User: This nanobody is designed against the bacterial chaperone DnaJ, with each chain numbered sequentially. How does it sit?

Target: MSEAKIAQFLALKEAHPQSEMPRWTLATTYAELGRHDEAIAEFQALISMKPDYCVAYLHMGSSLLEADRPEDAIEVLEQARQLAIDQSHTAPRQEAEMLLEQAREELE

Starting nanobody: QVQLVESGGGLVRPGGSLRLSCAASGSTSSISTMGWYRQAPGKQRELVARIFSDGLSPYADSVKGRFTISRDNAKNAVYLQMNSLKPEDTAVYYCNALDKFLDDDGYWGQGTQVTVSS

Predicted structure:
Amino acid sequence: MSEAKIAQFLALKEAHPQSEMPRWTLATTYAELGRHDEAIAEFQALISMKPDYCVAYLHMGSSLLEADRPEDAIEVLEQARQLAIDQSHTAPRQEAEMLLEQAREELE
Amino acid sequence: QVQLVESGGGLVRPGGSLRLSCAASGSTSSISTMGWYRQAPGKQRELVARIFSDGLSPYADSVKGRFTISRDNAKNAVYLQMNSLKPEDTAVYYCNALDKFLDDDGYWGQGTQVTVSS
């Protein structure tokens, strides 16, 4: 069950505060459940641990859009786009650009 | 560490439908998002649709309203339902998956050909 999974990974996060894996699992589980603010908090923690973590910015941007926060999503997704450019990765750049287009449409 | 296998391509008349499948195997717990790209002859590969863990599914403008991406997490699979197909949808369709822990272009399948022709 999702609550047992959350409890398990909350315990792993407390036991291993420098590990990315428990936070990833919590973030994606919260996102799947529609608990977007909790997902955003875990993605923010991942970004704080690794500021050049392009894929974490992409997921945080997605959760911000689902939470009806398109202005915040644009800020995060522009960072994801720039990181993908700096790292020469085409797929994550295109994904950031597609999400940015959606975010801007939601503001207009 | 992750292998992606596409299937479901083929020849179809304009207005027809196809459903593409992409099955992931290997270290699938490392996958963050999955999506579909396509490459038509003489063109660059373009992103068609993506699906995120929260269910958000952005689409290219050229396919909105006609294509639907979905996933089955139990099977580690993603699908692309393509309706109202047009000749300009003719392309090789590629499944892509991004890794949670590697900042790269992720994993790619070998592609499946979709041909929309009279």

Reply: Structures and outcomes here are all computed, not measured. The nanobody lies across a mostly helical surface. Its CDR2 covers target Leu58, Ser62 and Leu99, while CDR3 reaches target Trp24, Tyr53 and His89 to Pro92. Framework Tyr37 and Leu47 add contacts around target Ala91 and Glu95.

User: Does the Asp105→Thr variant hold the target as well as the start?

Reply: No, it is predicted to hold far less well, with no reliable pose. In CDR3, Asp105 hydrogen-bonds to the backbone of target Thr90 and Ala91. Threonine, shorter and uncharged, probably cannot replace that anchor.

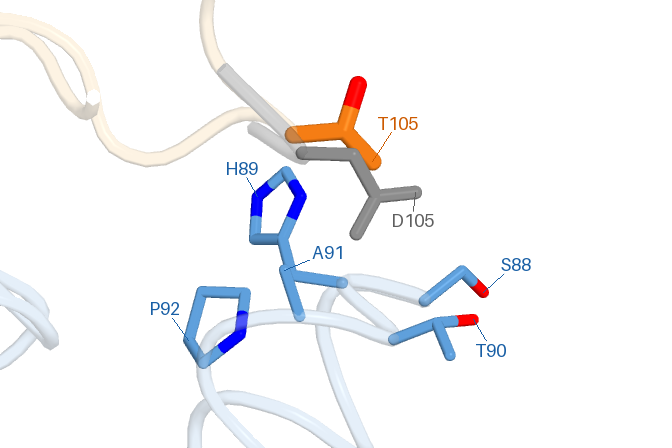
Asp105→Thr near target Thr90 and Ala91, with the old side chain gray, the new one orange and target residues blue. The close-ups each come from a single predicted structure, whose polar contacts are dashed; the text follows the consensus of the predictions, so the two can differ.

User: What is the expected effect of Phe52→His?

Reply: It is expected to enhance binding, and becomes the current lead. This CDR2 ring gives up packing on target Leu58 and Leu99, keeps Ser62, and gains a hydrogen bond to Glu95, which may outweigh the loss.

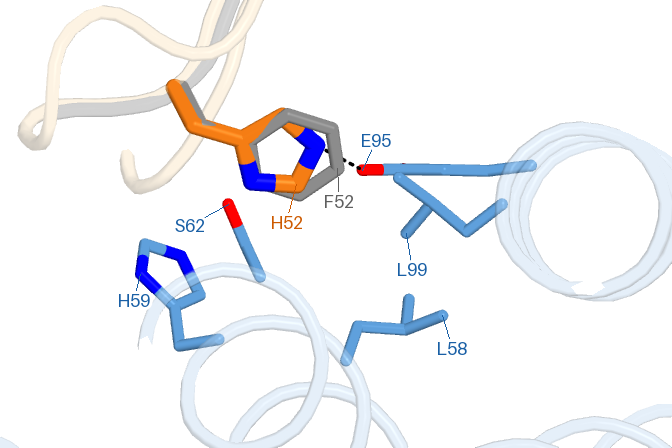
Phe52→His among target Leu58, Ser62, Glu95 and Leu99.

User: Is Asp103→Leu/Asp104→His an improvement?

Reply: No, a predicted setback. In the current lead, CDR3's Asp103 hydrogen-bonds to the backbone of target Cys54 and Val55, while leucine finds no lasting contact. Position 104 stays peripheral. That points toward Asp103, though the swaps are not separated.

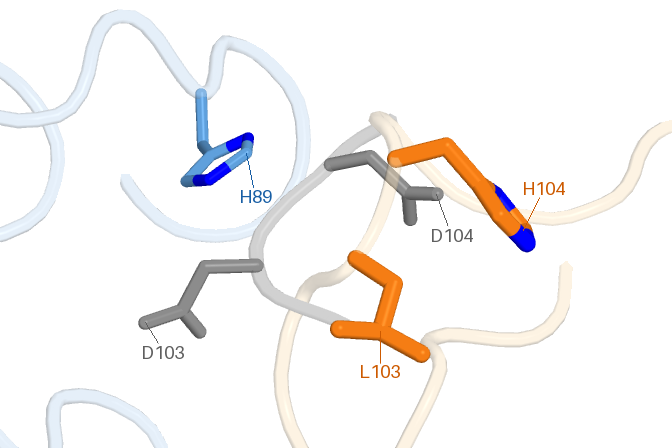
Asp103→Leu/Asp104→His near target His89, with the old binder laid onto the new pose.

User: Does Arg50→Tyr/Ser53→Leu hold on as well?

Reply: No, it is modelled as far worse, without a dependable pose. In CDR2, Arg50 forms a salt bridge with target Glu95, and Ser53 rests on target Thr28. Either swap, or both, could be responsible.

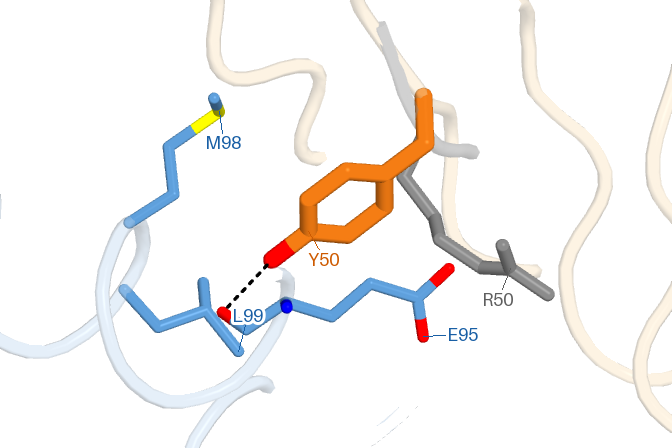
Arg50→Tyr beside target Glu95, Met98 and Leu99.

User: What should His52→Trp do?

Reply: It is expected to diminish binding sharply, and no trustworthy pose emerges. Histidine and phenylalanine both fit beside target Ser62, so the double ring is probably too large.

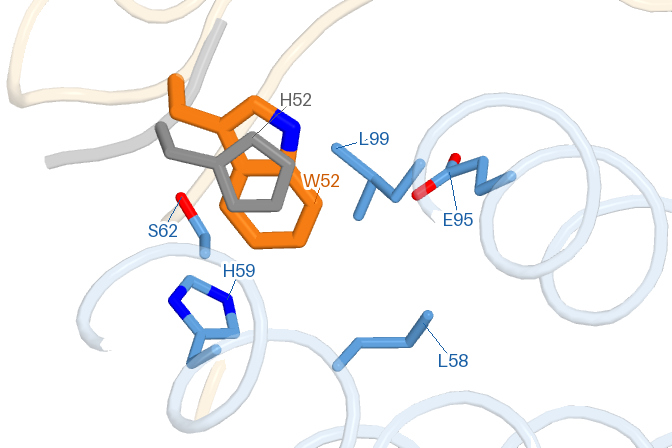
His52→Trp among target Leu58, Ser62 and Glu95.

User: Does Asp103→Tyr improve on the current lead?

Reply: No, it is predicted to be much worse, with no convincing pose. A bulky ring presumably cannot reproduce the small carboxylate's bonds to the target backbone at Cys54 and Val55.

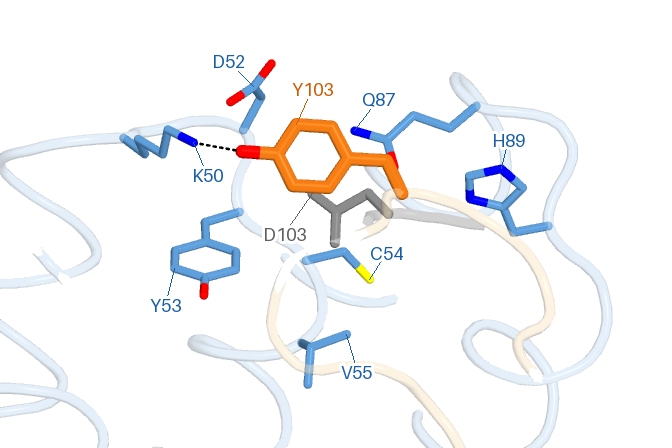
Asp103→Tyr near target Tyr53, Cys54 and Val55.

User: Does Leu98→Phe/Lys100→Leu keep its grip?

Reply: Its predicted grip is weaker. In CDR3, Phe98 adds target Leu58 and Ala91 to the existing Pro92 contact. Leu100 still meets target Trp24, but Lys100's backbone bond to target Tyr53 disappears. Extra packing may not repay a disturbed loop.

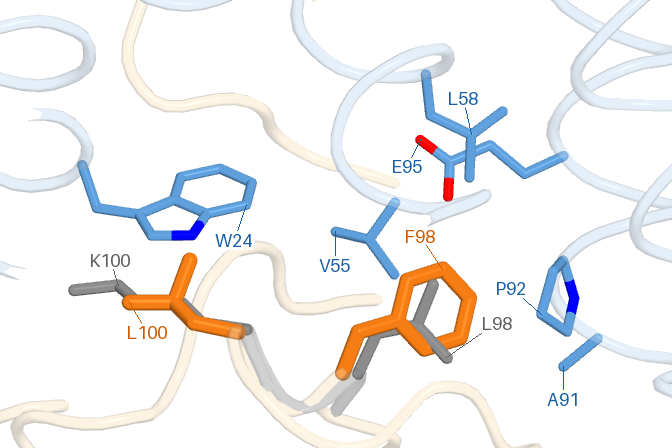
Leu98→Phe/Lys100→Leu with target Trp24, Leu58, Ala91 and Pro92.

User: What is expected from Phe101→Pro?

Reply: A large loss of binding is expected. CDR3's Phe101 lies against target Glu20 and Trp24, whereas proline only grazes target Tyr53. It removes the aromatic surface and probably constrains the loop too.

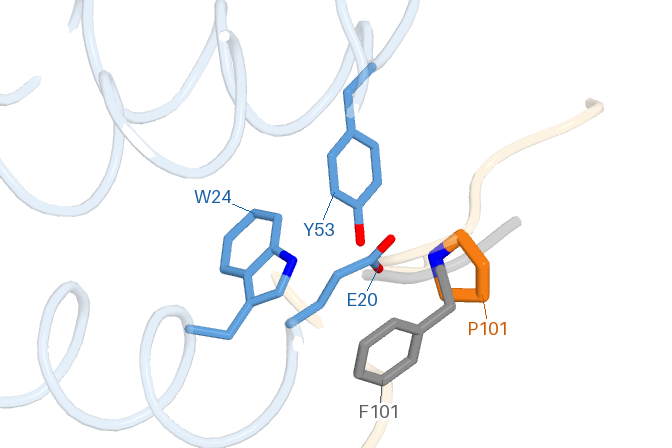
Phe101→Pro near target Glu20, Trp24 and Tyr53.

User: Is Pro58→Trp an advance?

Reply: No, a major predicted setback, with no reliable pose. Pro58 in CDR2 nestles against target Met98 and Leu99. That hydrophobic patch may suit only a compact side chain, or the loop may need proline's rigidity.

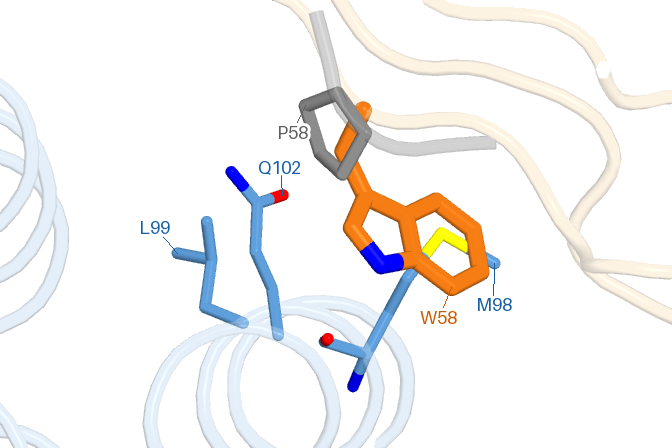
Pro58→Trp by target Met98 and Leu99, with the variant laid onto the earlier pose.

User: Does His52→Phe/Leu56→Arg hold on as well?

Reply: Yes, and better in the prediction, making it the current lead. Phe52 regains target Leu58 and Leu99. In CDR2, Arg56 keeps leucine's packing on target Leu65, adds salt bridges to Glu66 and Glu106, and hydrogen-bonds to Gln102. Arg56 is now the only difference from the start, so the gain over that design belongs to it, probably through charge pairing.

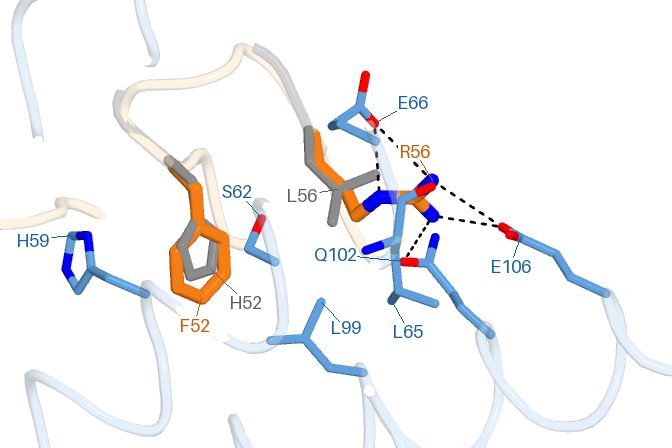
His52→Phe/Leu56→Arg with target Leu65, Glu66, Leu99, Gln102 and Glu106.

User: What is the expected effect of Arg56→Phe/Asp103→Ile?

Reply: Much weaker binding is expected, and no dependable pose is found. Hydrophobic side chains can make neither Arg56's salt bridges nor Asp103's bonds to the target backbone. Their shares of the loss are unknown.

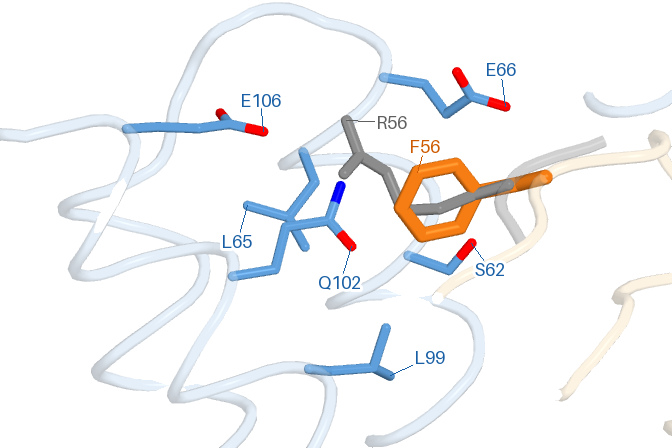
Arg56→Phe near target Glu66, Gln102 and Glu106.

User: Is Ser53→Asp/Asp104→Glu an improvement?

Reply: No, it is computed to be worse. Asp53 keeps serine's contact with target Thr28 but brings negative charge close to target Glu32. Glu104, like aspartate, only brushes the target. Repulsion is plausible, though not isolated.

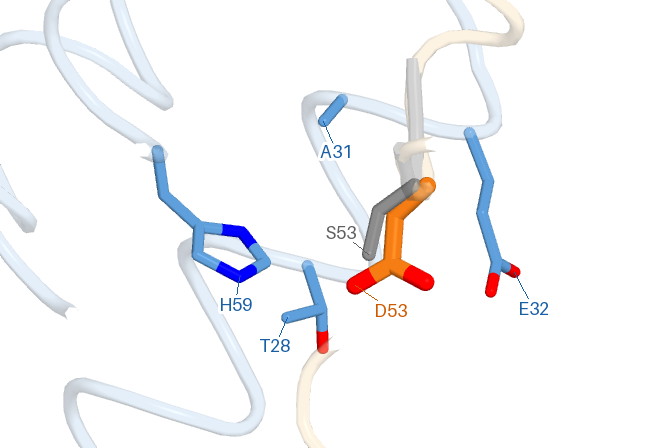
Ser53→Asp near target Thr28 and Glu32.

User: Does Asp103→Pro hold on as well?

Reply: No, it is predicted to hold less well. Proline retains packing on target Tyr53 and a backbone bond to His89, but loses the bonds to Cys54 and Val55, again suggesting that the carboxylate matters.

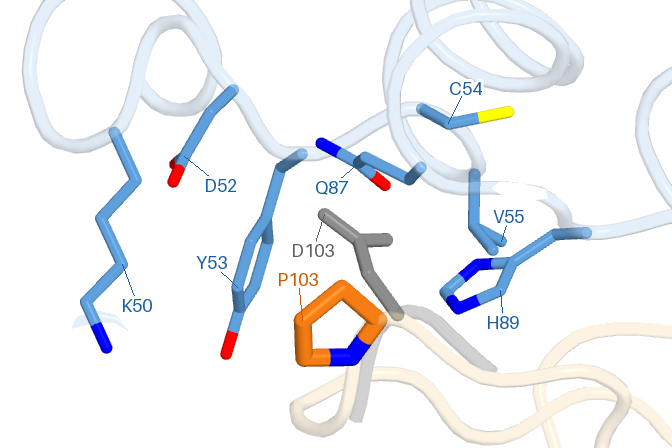
Asp103→Pro near target Tyr53, Cys54, Val55 and His89.

User: What should Asp99→Ser do?

Reply: It is expected to diminish binding. Either residue hardly reaches target Val55, yet the binder's Asp103 loses its bond to that residue and sits near the like-charged target Asp52. Asp99 may help shape CDR3.

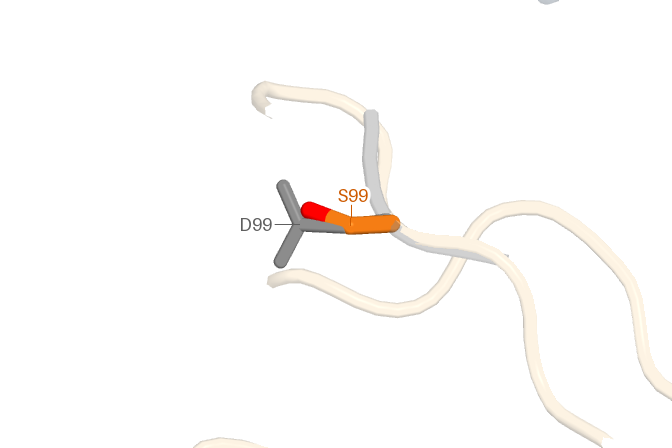
Asp99→Ser, with no target residue close enough to be drawn.

User: Does Tyr59→Asn improve on the current lead?

Reply: No, it is predicted to be far worse. This CDR2 position only skims target Met98 either way, so direct contacts don't explain the drop. Binder Ser32, Tyr37 and Asp103 each lose a hydrogen bond, hinting at a structural role.

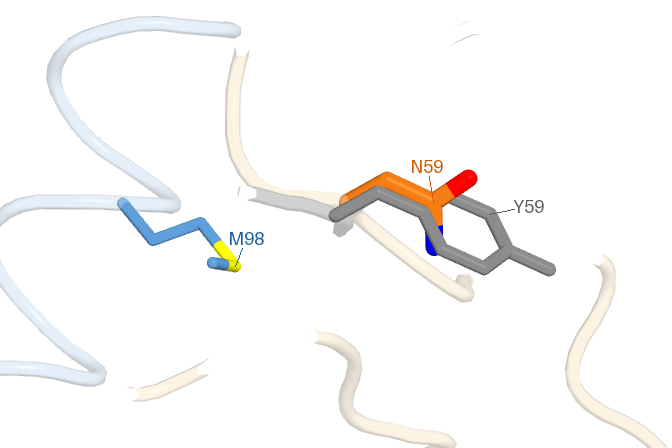
Tyr59→Asn beside target Met98.

User: Does Arg50→Tyr alone hold on as well?

Reply: Yes, and far better in the prediction, so it becomes the current lead. Tyrosine trades the salt bridge with target Glu95 for a bond to its backbone, and packs on both Glu95 and Met98. Binder Thr33 now bonds to target Glu95, and binder Ser53 to target Glu32. This casts suspicion on Ser53→Leu in the earlier paired step, although positions 52 and 56 also differed there.

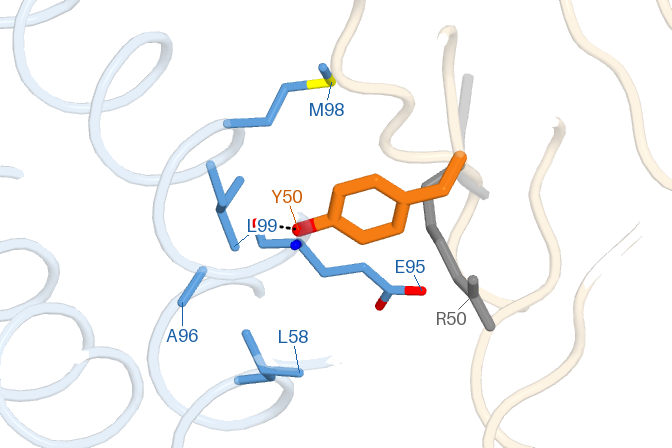
Arg50→Tyr with target Glu95, Met98 and Leu99.

User: Which design is best overall?

Reply: That one, carrying Arg50→Tyr/Leu56→Arg. It is predicted to bind far better than the start, with a confidently modelled interface.

Final nanobody: QVQLVESGGGLVRPGGSLRLSCAASGSTSSISTMGWYRQAPGKQRELVAYIFSDGRSPYADSVKGRFTISRDNAKNAVYLQMNSLKPEDTAVYYCNALDKFLDDDGYWGQGTQVTVSS

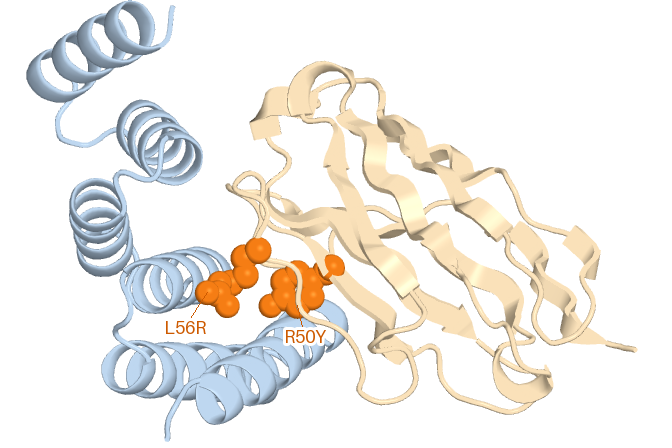
The final complex, with the target pale blue, the binder pale orange and the changed side chains as orange spheres.

User: What does this target want from a binder?

Reply: In CDR2, the predictions favor Tyr50 against target Glu95 and Met98, and Arg56 between target Glu66 and Glu106. They also favor a single ring at binder position 52, a small polar Ser53, and compact Pro58 on target Met98 and Leu99.

In CDR3, they favor aromatic Phe101 on target Trp24, Asp103 for polar contacts near target Tyr53 and His89, and Asp105 against the backbone of target Thr90 and Ala91. Binder Tyr59 and Asp99 seem worth keeping despite little direct contact.

They argue against tryptophan at binder positions 52 or 58, hydrophobic replacements for Asp103 and, less certainly, negative charge facing target Glu32.